# Shaping a nanobody against a DUF7668 domain-containing protein

The target is a DUF7668 domain-containing protein from Pseudomonadota, and the sequence shown may be a single domain of it.

Target sequence: MQSMDCAAVDLVKHVVELLVAGEFDAAAQVASYSRLSAEDIAEAIRSYGCILINPPSHVWQELDVISVAIAAQPTWSVVCNLWTLEEGRSDLSLVCTIAMPAGIDGPSIEIDGIYVR

Starting nanobody (VHH): DVQLVESGGGLVQPGGSLRLSCAYSGSISNILIMDWYRQAPGKERELVAGIGIGPKPPADSTNYADSVKGRFTISRDSAKNTVYLQMNSLKPEDTAVYYCNAVVLRGNNAEDYWGQGTQVTVSS

The site lies mostly on two target loops. One includes I53, N54, P55 and P56, with helical residues V20, H58, Q61 and E62 also contributing to the surface. The other runs from W83 to R89 and mixes hydrophobic and charged side chains. Both chains are numbered sequentially, without an antibody numbering scheme.

Every structure here, and every gain, loss or lack of change in binding, is computed rather than measured. Each variant is compared with the parent sequence, meaning the best design so far, and its substitutions carry forward only if it improves on that parent.

## The two target loops

Could N109→D, in the binder's CDR3, cost it some of its grip on the target? No, the predicted grip stays about as before, and the parent sequence is unchanged. Asparagine and aspartate both hydrogen-bond to target N54. They are similar in size and each offers an acceptor oxygen, which probably explains why either serves.

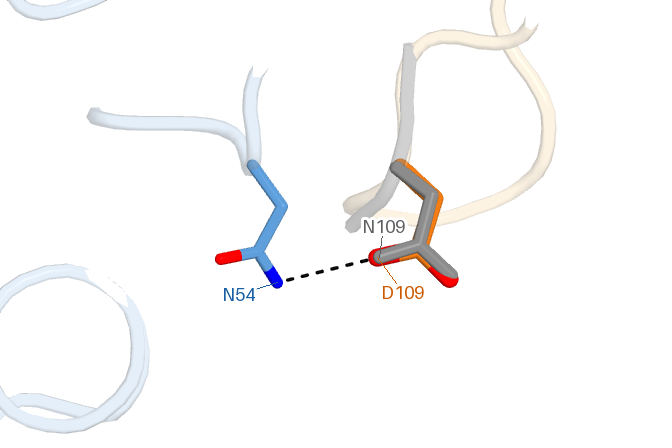
Binder N109→D beside target N54, with the old side chain in gray, the new one in orange and the target in blue. Throughout, dashed lines are the polar contacts of just the one model drawn; a bond that most other predictions lack is treated as absent in the text.

How does L32→F, in CDR1, look for binding? Very promising: predicted binding improves greatly, and F32 joins the parent sequence. The leucine only grazes target I53 and L85, whereas phenylalanine rests against I53 and G88, reaching both loops. Binder K56 also gains contact with target E86. The broader ring plausibly fills space that leucine leaves open, and a glycine, having no side chain, lets a ring approach its backbone closely.

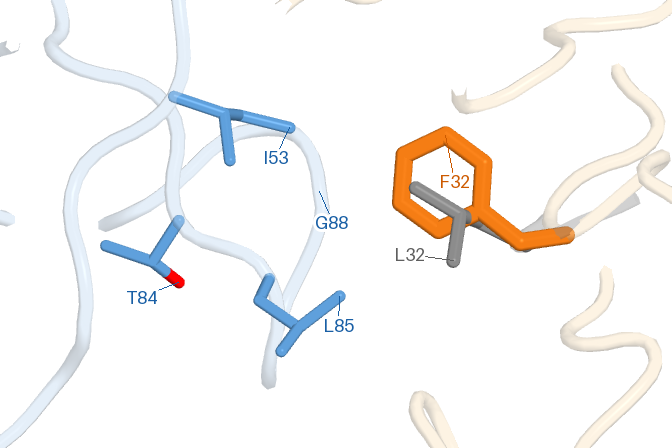
Binder L32→F among target I53, T84, L85 and G88.

True or false: P57→Y with P58→S, in CDR2, would cost the binder some of its binding. True, much of the predicted binding is lost, so both prolines stay. Binder P57 lies against target E86 and E87, while tyrosine merely skims these and G88. At binder position 58, a faint contact with E86 disappears. Prolines restrict the backbone, so replacing both may unsettle the loop, though neither substitution is tested alone.

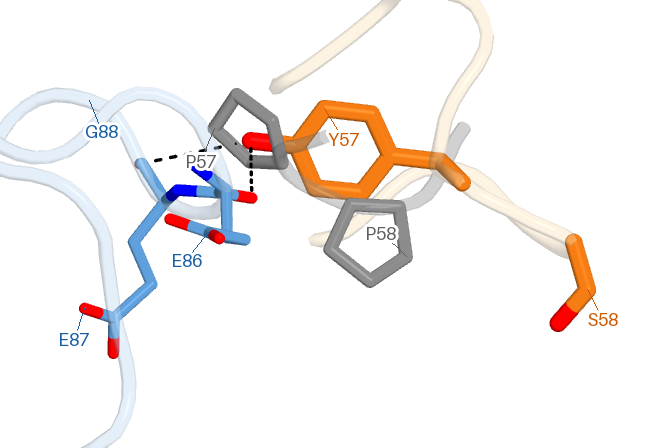
Binder P57→Y and P58→S near target E86, E87 and G88, with the old binder laid onto the new pose.

Does binding survive the CDR3 pair L105→S and D112→S intact? No, it is predicted to weaken, and the variant is dropped. Binder L105 covers target I53 and L85, but the small, polar serine scarcely reaches L85. Binder D112 leans on target P56 and H58 and hydrogen-bonds to S57 and H58, while serine keeps only the bond to H58. Lost hydrophobic contact is a reasonable explanation, although either change could contribute.

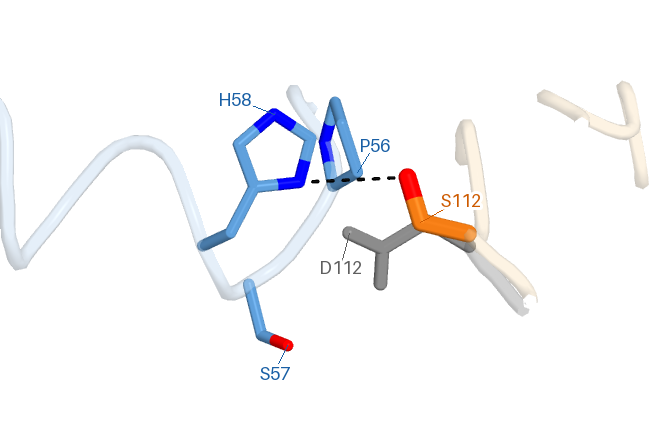
Binder D112→S beside target P56, S57 and H58.

## Around target E86 and V20

Does the variant with I28→T in CDR1 and K56→L in CDR2 hold on to the target more tightly? Seemingly not; its modelled grip stays similar, and neither substitution is kept. Binder position 28 makes no lasting target contact with either residue. Binder K56 lies against target E86, and leucine keeps that contact while adding L85. An extra contact evidently need not bring a predicted gain.

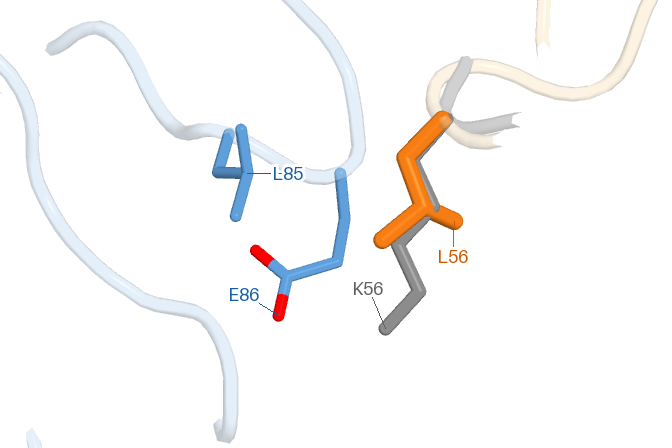
Binder K56→L next to target L85 and E86.

Could G52→F in CDR2, together with N108→L in CDR3, cost the binder some grip? No, the predicted grip tightens, and both enter the parent sequence. Binder G52 has no stable contact, whereas phenylalanine spreads across target E86, E87 and G88. Binder L108 preserves the backbone-to-backbone hydrogen bond with target N54 and adds hydrophobic contact with V20 and I53.

These additions appear to outweigh the contacts lost between binder K56 and target E86, and between binder P57 and target E87. This variant alone cannot divide the credit between the substitutions.

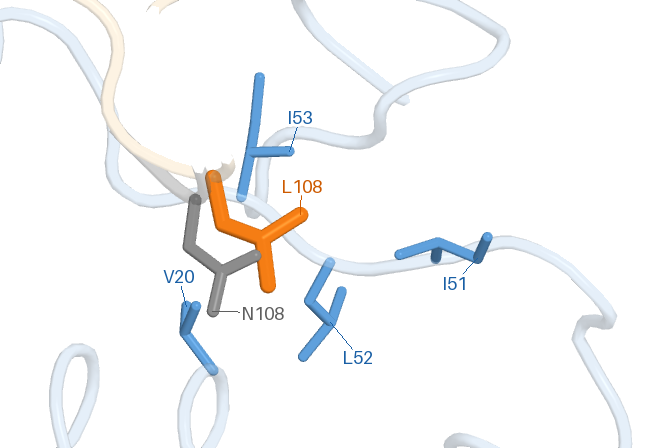
Binder N108→L facing target V20, I51, L52 and I53.

How do I33→L in CDR1 and L108→V in CDR3 look for binding? Unremarkable, with predicted binding essentially unchanged, so the parent sequence stands. Either isomer at binder position 33 sits against target W83. The shorter valine at 108 gives up target I53 but retains V20 and the backbone bond to N54. In this setting, both positions seem to tolerate a related hydrophobic residue.

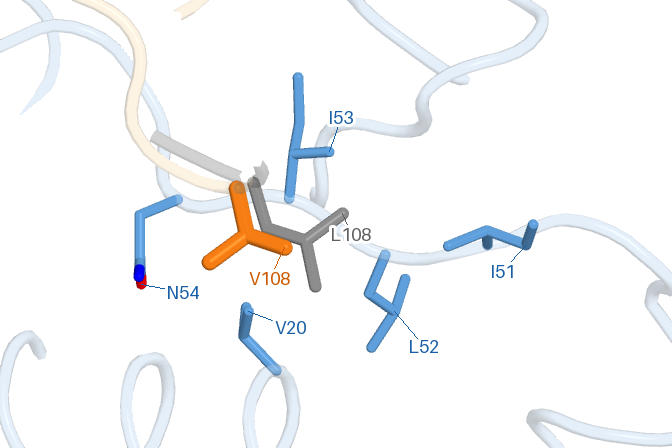
Binder L108→V near target V20, I53 and N54.

## Target H58 and the W83–R89 loop

True or false: N101→Q with D112→Y, both in CDR3, would cost the binder some binding. True, the predicted loss is large, and the pair is discarded. In the parent sequence, binder N101 brushes target H58, while D112 engages target P56, S57 and H58. The variant cannot be placed reliably on the target, so its contacts are unknown. Both side chains grow, which makes crowding near H58 one possible cause.

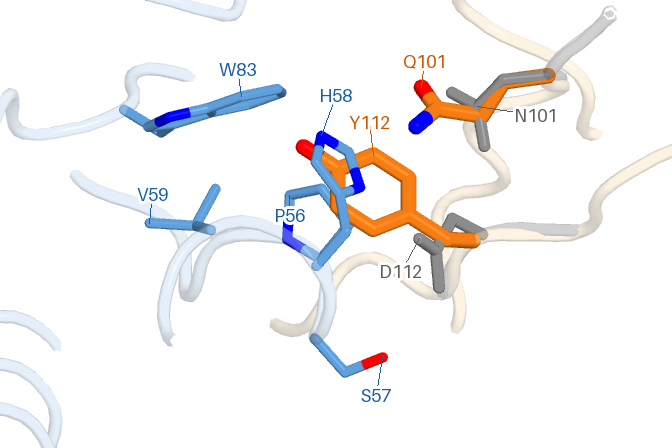
Binder D112→Y and N101→Q near target P56, S57, H58 and W83, with the variant laid onto the parent's pose.

Does binding survive F32→Y in CDR1 and V103→A in CDR3 intact? No, computed binding weakens sharply, and neither is retained. Tyrosine keeps the ring's contacts with target I53, L85 and G88 and adds hydrogen bonds to the backbone of T84, L85 and G88. Binder I33 also reaches G88. Meanwhile, alanine loses the contact that binder V103 makes with target P56.

The added contacts do not account for the decline. Burying a hydroxyl may cost more in lost hydration than its bonds repay, or shortening V103 may leave a gap.

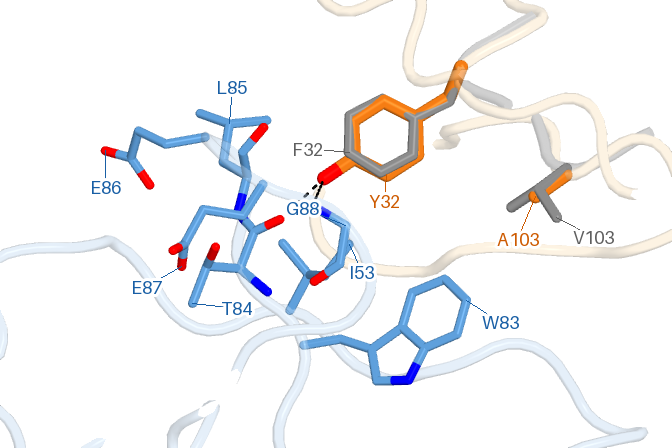
Binder F32→Y and V103→A with target I53 and the stretch from W83 to G88.

Does the variant with K56→R in CDR2 and N109→L in CDR3 hold on more tightly? Seemingly not; its predicted grip loosens greatly, and it is set aside. Lysine and arginine alike hardly meet target E86. Leucine at binder position 109 cannot form the side-chain hydrogen bond to target N54 and only grazes it. That loss is the likelier cause, and a contact gained between binder L105 and target L85 apparently fails to compensate.

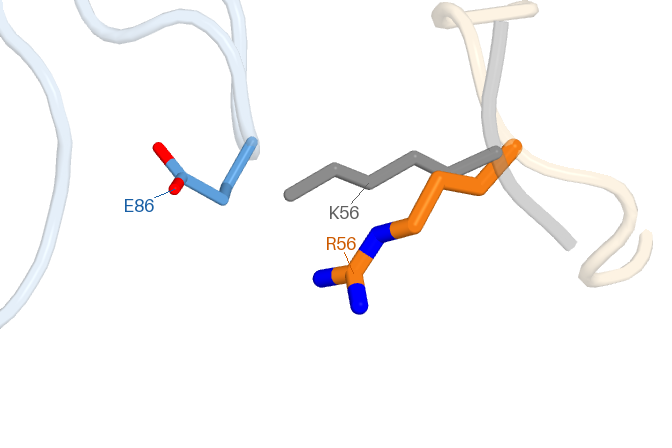
Binder K56→R beside target E86.

Could F52→Q in CDR2 with N109→Q in CDR3 cost the binder some grip? Yes, the modelled grip loosens, so the parent sequence remains. At binder position 52, ring contact across target E86, E87 and G88 gives way to a hydrogen bond with the E86 backbone. The longer amide at 109 bonds to the backbone of target P55 in place of N54, and binder L105 loses target I53. The new polar contacts seem a poor exchange, though each substitution's share is unknown.

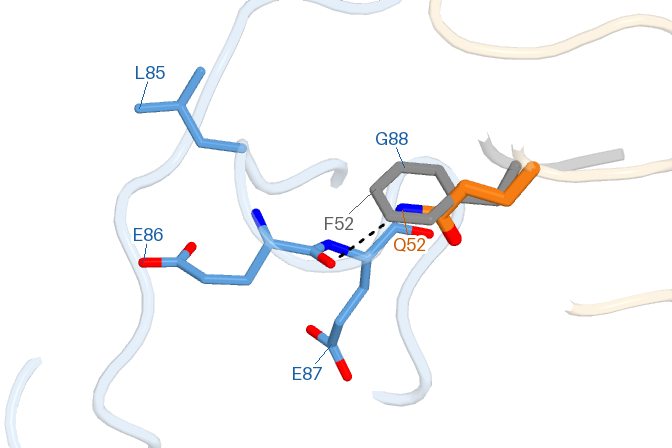
Binder F52→Q alongside target L85, E86, E87 and G88.

## CDR3 along target I53–H58

How does L108→G, in CDR3, look for binding? Poor; predicted binding deteriorates badly, and leucine stays. The backbone bond to target N54 persists, and binder D112 gains a bond to the backbone of target H58, but the contacts with V20 and I53 vanish. This lone substitution suggests that covering that hydrophobic patch matters. Glycine may also make the loop more flexible.

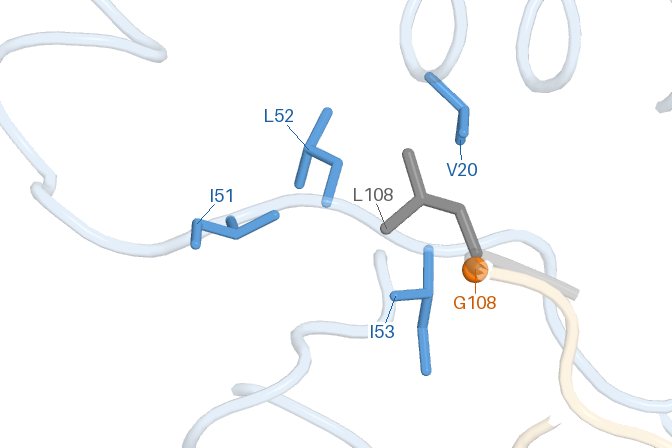
Binder L108→G opposite target V20, I51, L52 and I53.

True or false: N101→V with D112→A, in CDR3, would cost the binder some binding. False; it is predicted to gain binding, and both join the parent sequence. Valine, like asparagine, only brushes target H58. Alanine gives up the aspartate's hydrogen bonds to target S57 and H58, keeping faint contact with P56 and H58. Elsewhere, binder F32 trades target L85 for W83, and framework Y37 now touches and hydrogen-bonds to target E62, which loses its salt bridge to binder R45.

The local contacts do not explain the gain. Removing polar groups that are costly to bury may help, as may a small shift in how the binder sits.

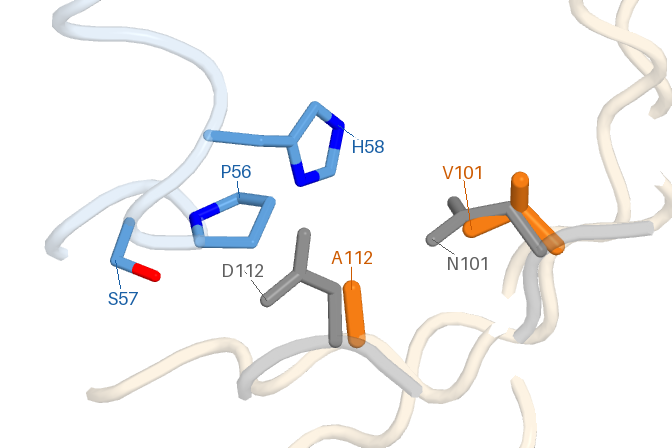
Binder D112→A and N101→V beside target P56, S57 and H58.

Does binding survive F52→D in CDR2 and L108→V in CDR3 intact? No, it is expected to weaken severely, and the variant is dropped. Aspartate replaces the ring's broad contact with a slight touch on target E87, bringing negative charge toward an acidic loop. Valine keeps target V20 and the N54 backbone bond but loses I53 and L85. Binder V103 also loses target P56, while binder K56 regains E86. Since V108 is tolerated in an earlier variant, suspicion falls mainly on D52, although the parent sequence now differs.

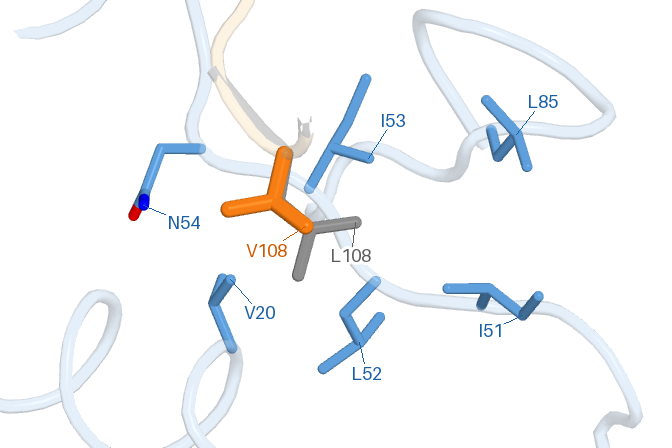
Binder L108→V among target V20, I53, N54 and L85.

Does the CDR3 variant with N109→S and A110→V hold on more tightly? Seemingly not; its computed grip is far looser, and it is not kept. In the parent sequence, binder N109 hydrogen-bonds to target N54, while A110 pairs with the N54 backbone and nestles against P55 and P56. No trustworthy arrangement emerges for the variant. Serine may be too short for the bond, or branched valine too bulky beside the prolines.

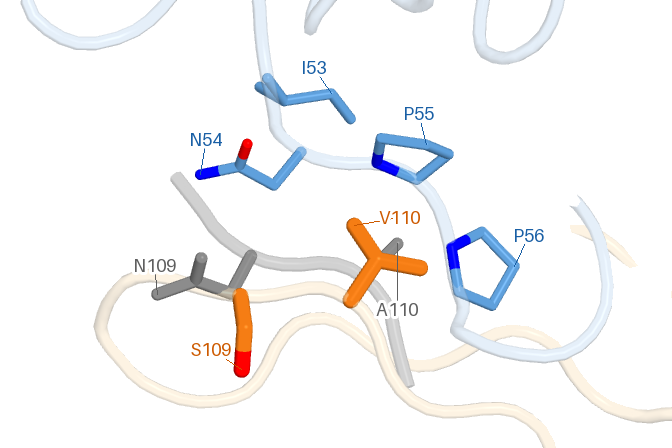
Binder A110→V and N109→S near target I53, N54, P55 and P56, with the variant laid onto the parent's pose.

Could L108→N with A110→I, in CDR3, cost the binder some grip? Yes, the predicted grip loosens drastically, and the parent sequence stands. The variant's placement is too uncertain to read contacts from. Asparagine puts a polar group where binder L108 meets target V20, I53 and L85, and isoleucine adds bulk where A110 meets the target prolines. Both variants that enlarge position 110 lack a reliable placement, hinting at a tight space, but each carries another substitution.

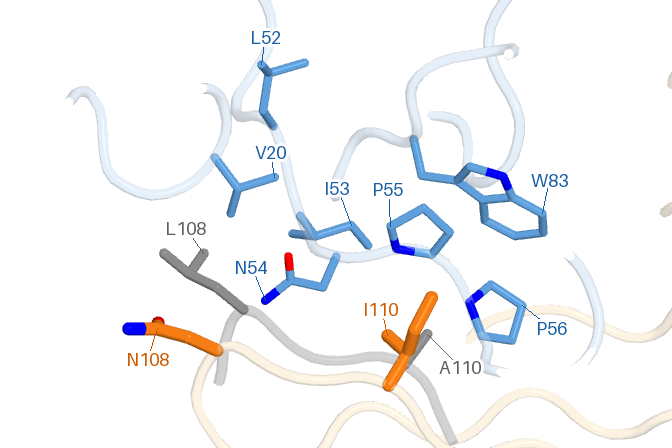
Binder L108→N and A110→I with target V20, I53, N54, P55 and P56.

## The whole interface

The best design overall carries L32→F, G52→F, N101→V, N108→L and D112→A. It is predicted to bind far better than the starting nanobody, and its interface is modelled with confidence.

Final sequence: DVQLVESGGGLVQPGGSLRLSCAYSGSISNIFIMDWYRQAPGKERELVAGIFIGPKPPADSTNYADSVKGRFTISRDSAKNTVYLQMNSLKPEDTAVYYCVAVVLRGLNAEAYWGQGTQVTVSS

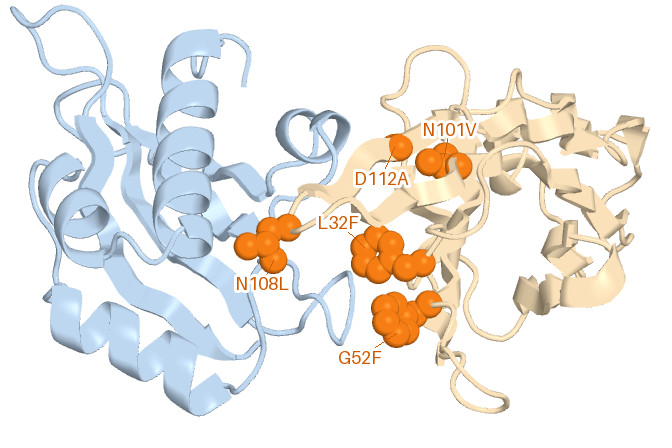
The final complex, with the target in pale blue, the binder in pale orange and side chains that differ from the start as orange spheres.

The predictions favor hydrophobic coverage of both target loops. Phenylalanine suits binder position 32, against target I53, W83 and G88, and position 52, across target E86 to G88. Leucines at binder positions 105 and 108 cover target I53 and L85, with L108 also reaching V20. Binder I33 and V103 supply aliphatic contact with target W83 and P56, respectively.

They also favor preserving the hydrogen bonds to target N54, made by the backbone at binder positions 108 and 110 and by asparagine or aspartate at 109. Alanine appears to fit at 110, and the compact pair V101 and A112 is preferred near target H58. Binder D35 forms a salt bridge with target R89, and framework Y37, R45, L47 and W114 complete the interface, though no variant tests them.

The changes to avoid, mostly inferred from paired substitutions, are polar or acidic residues at binder position 52, glycine at 108, shortened side chains at 103 or 105, loss of the bond from 109 to target N54, extra bulk at 110 or at 101 and 112 together, and removal of both CDR2 prolines. At this site, the predictions generally favor well-fitted nonpolar contact over additional hydrogen bonds.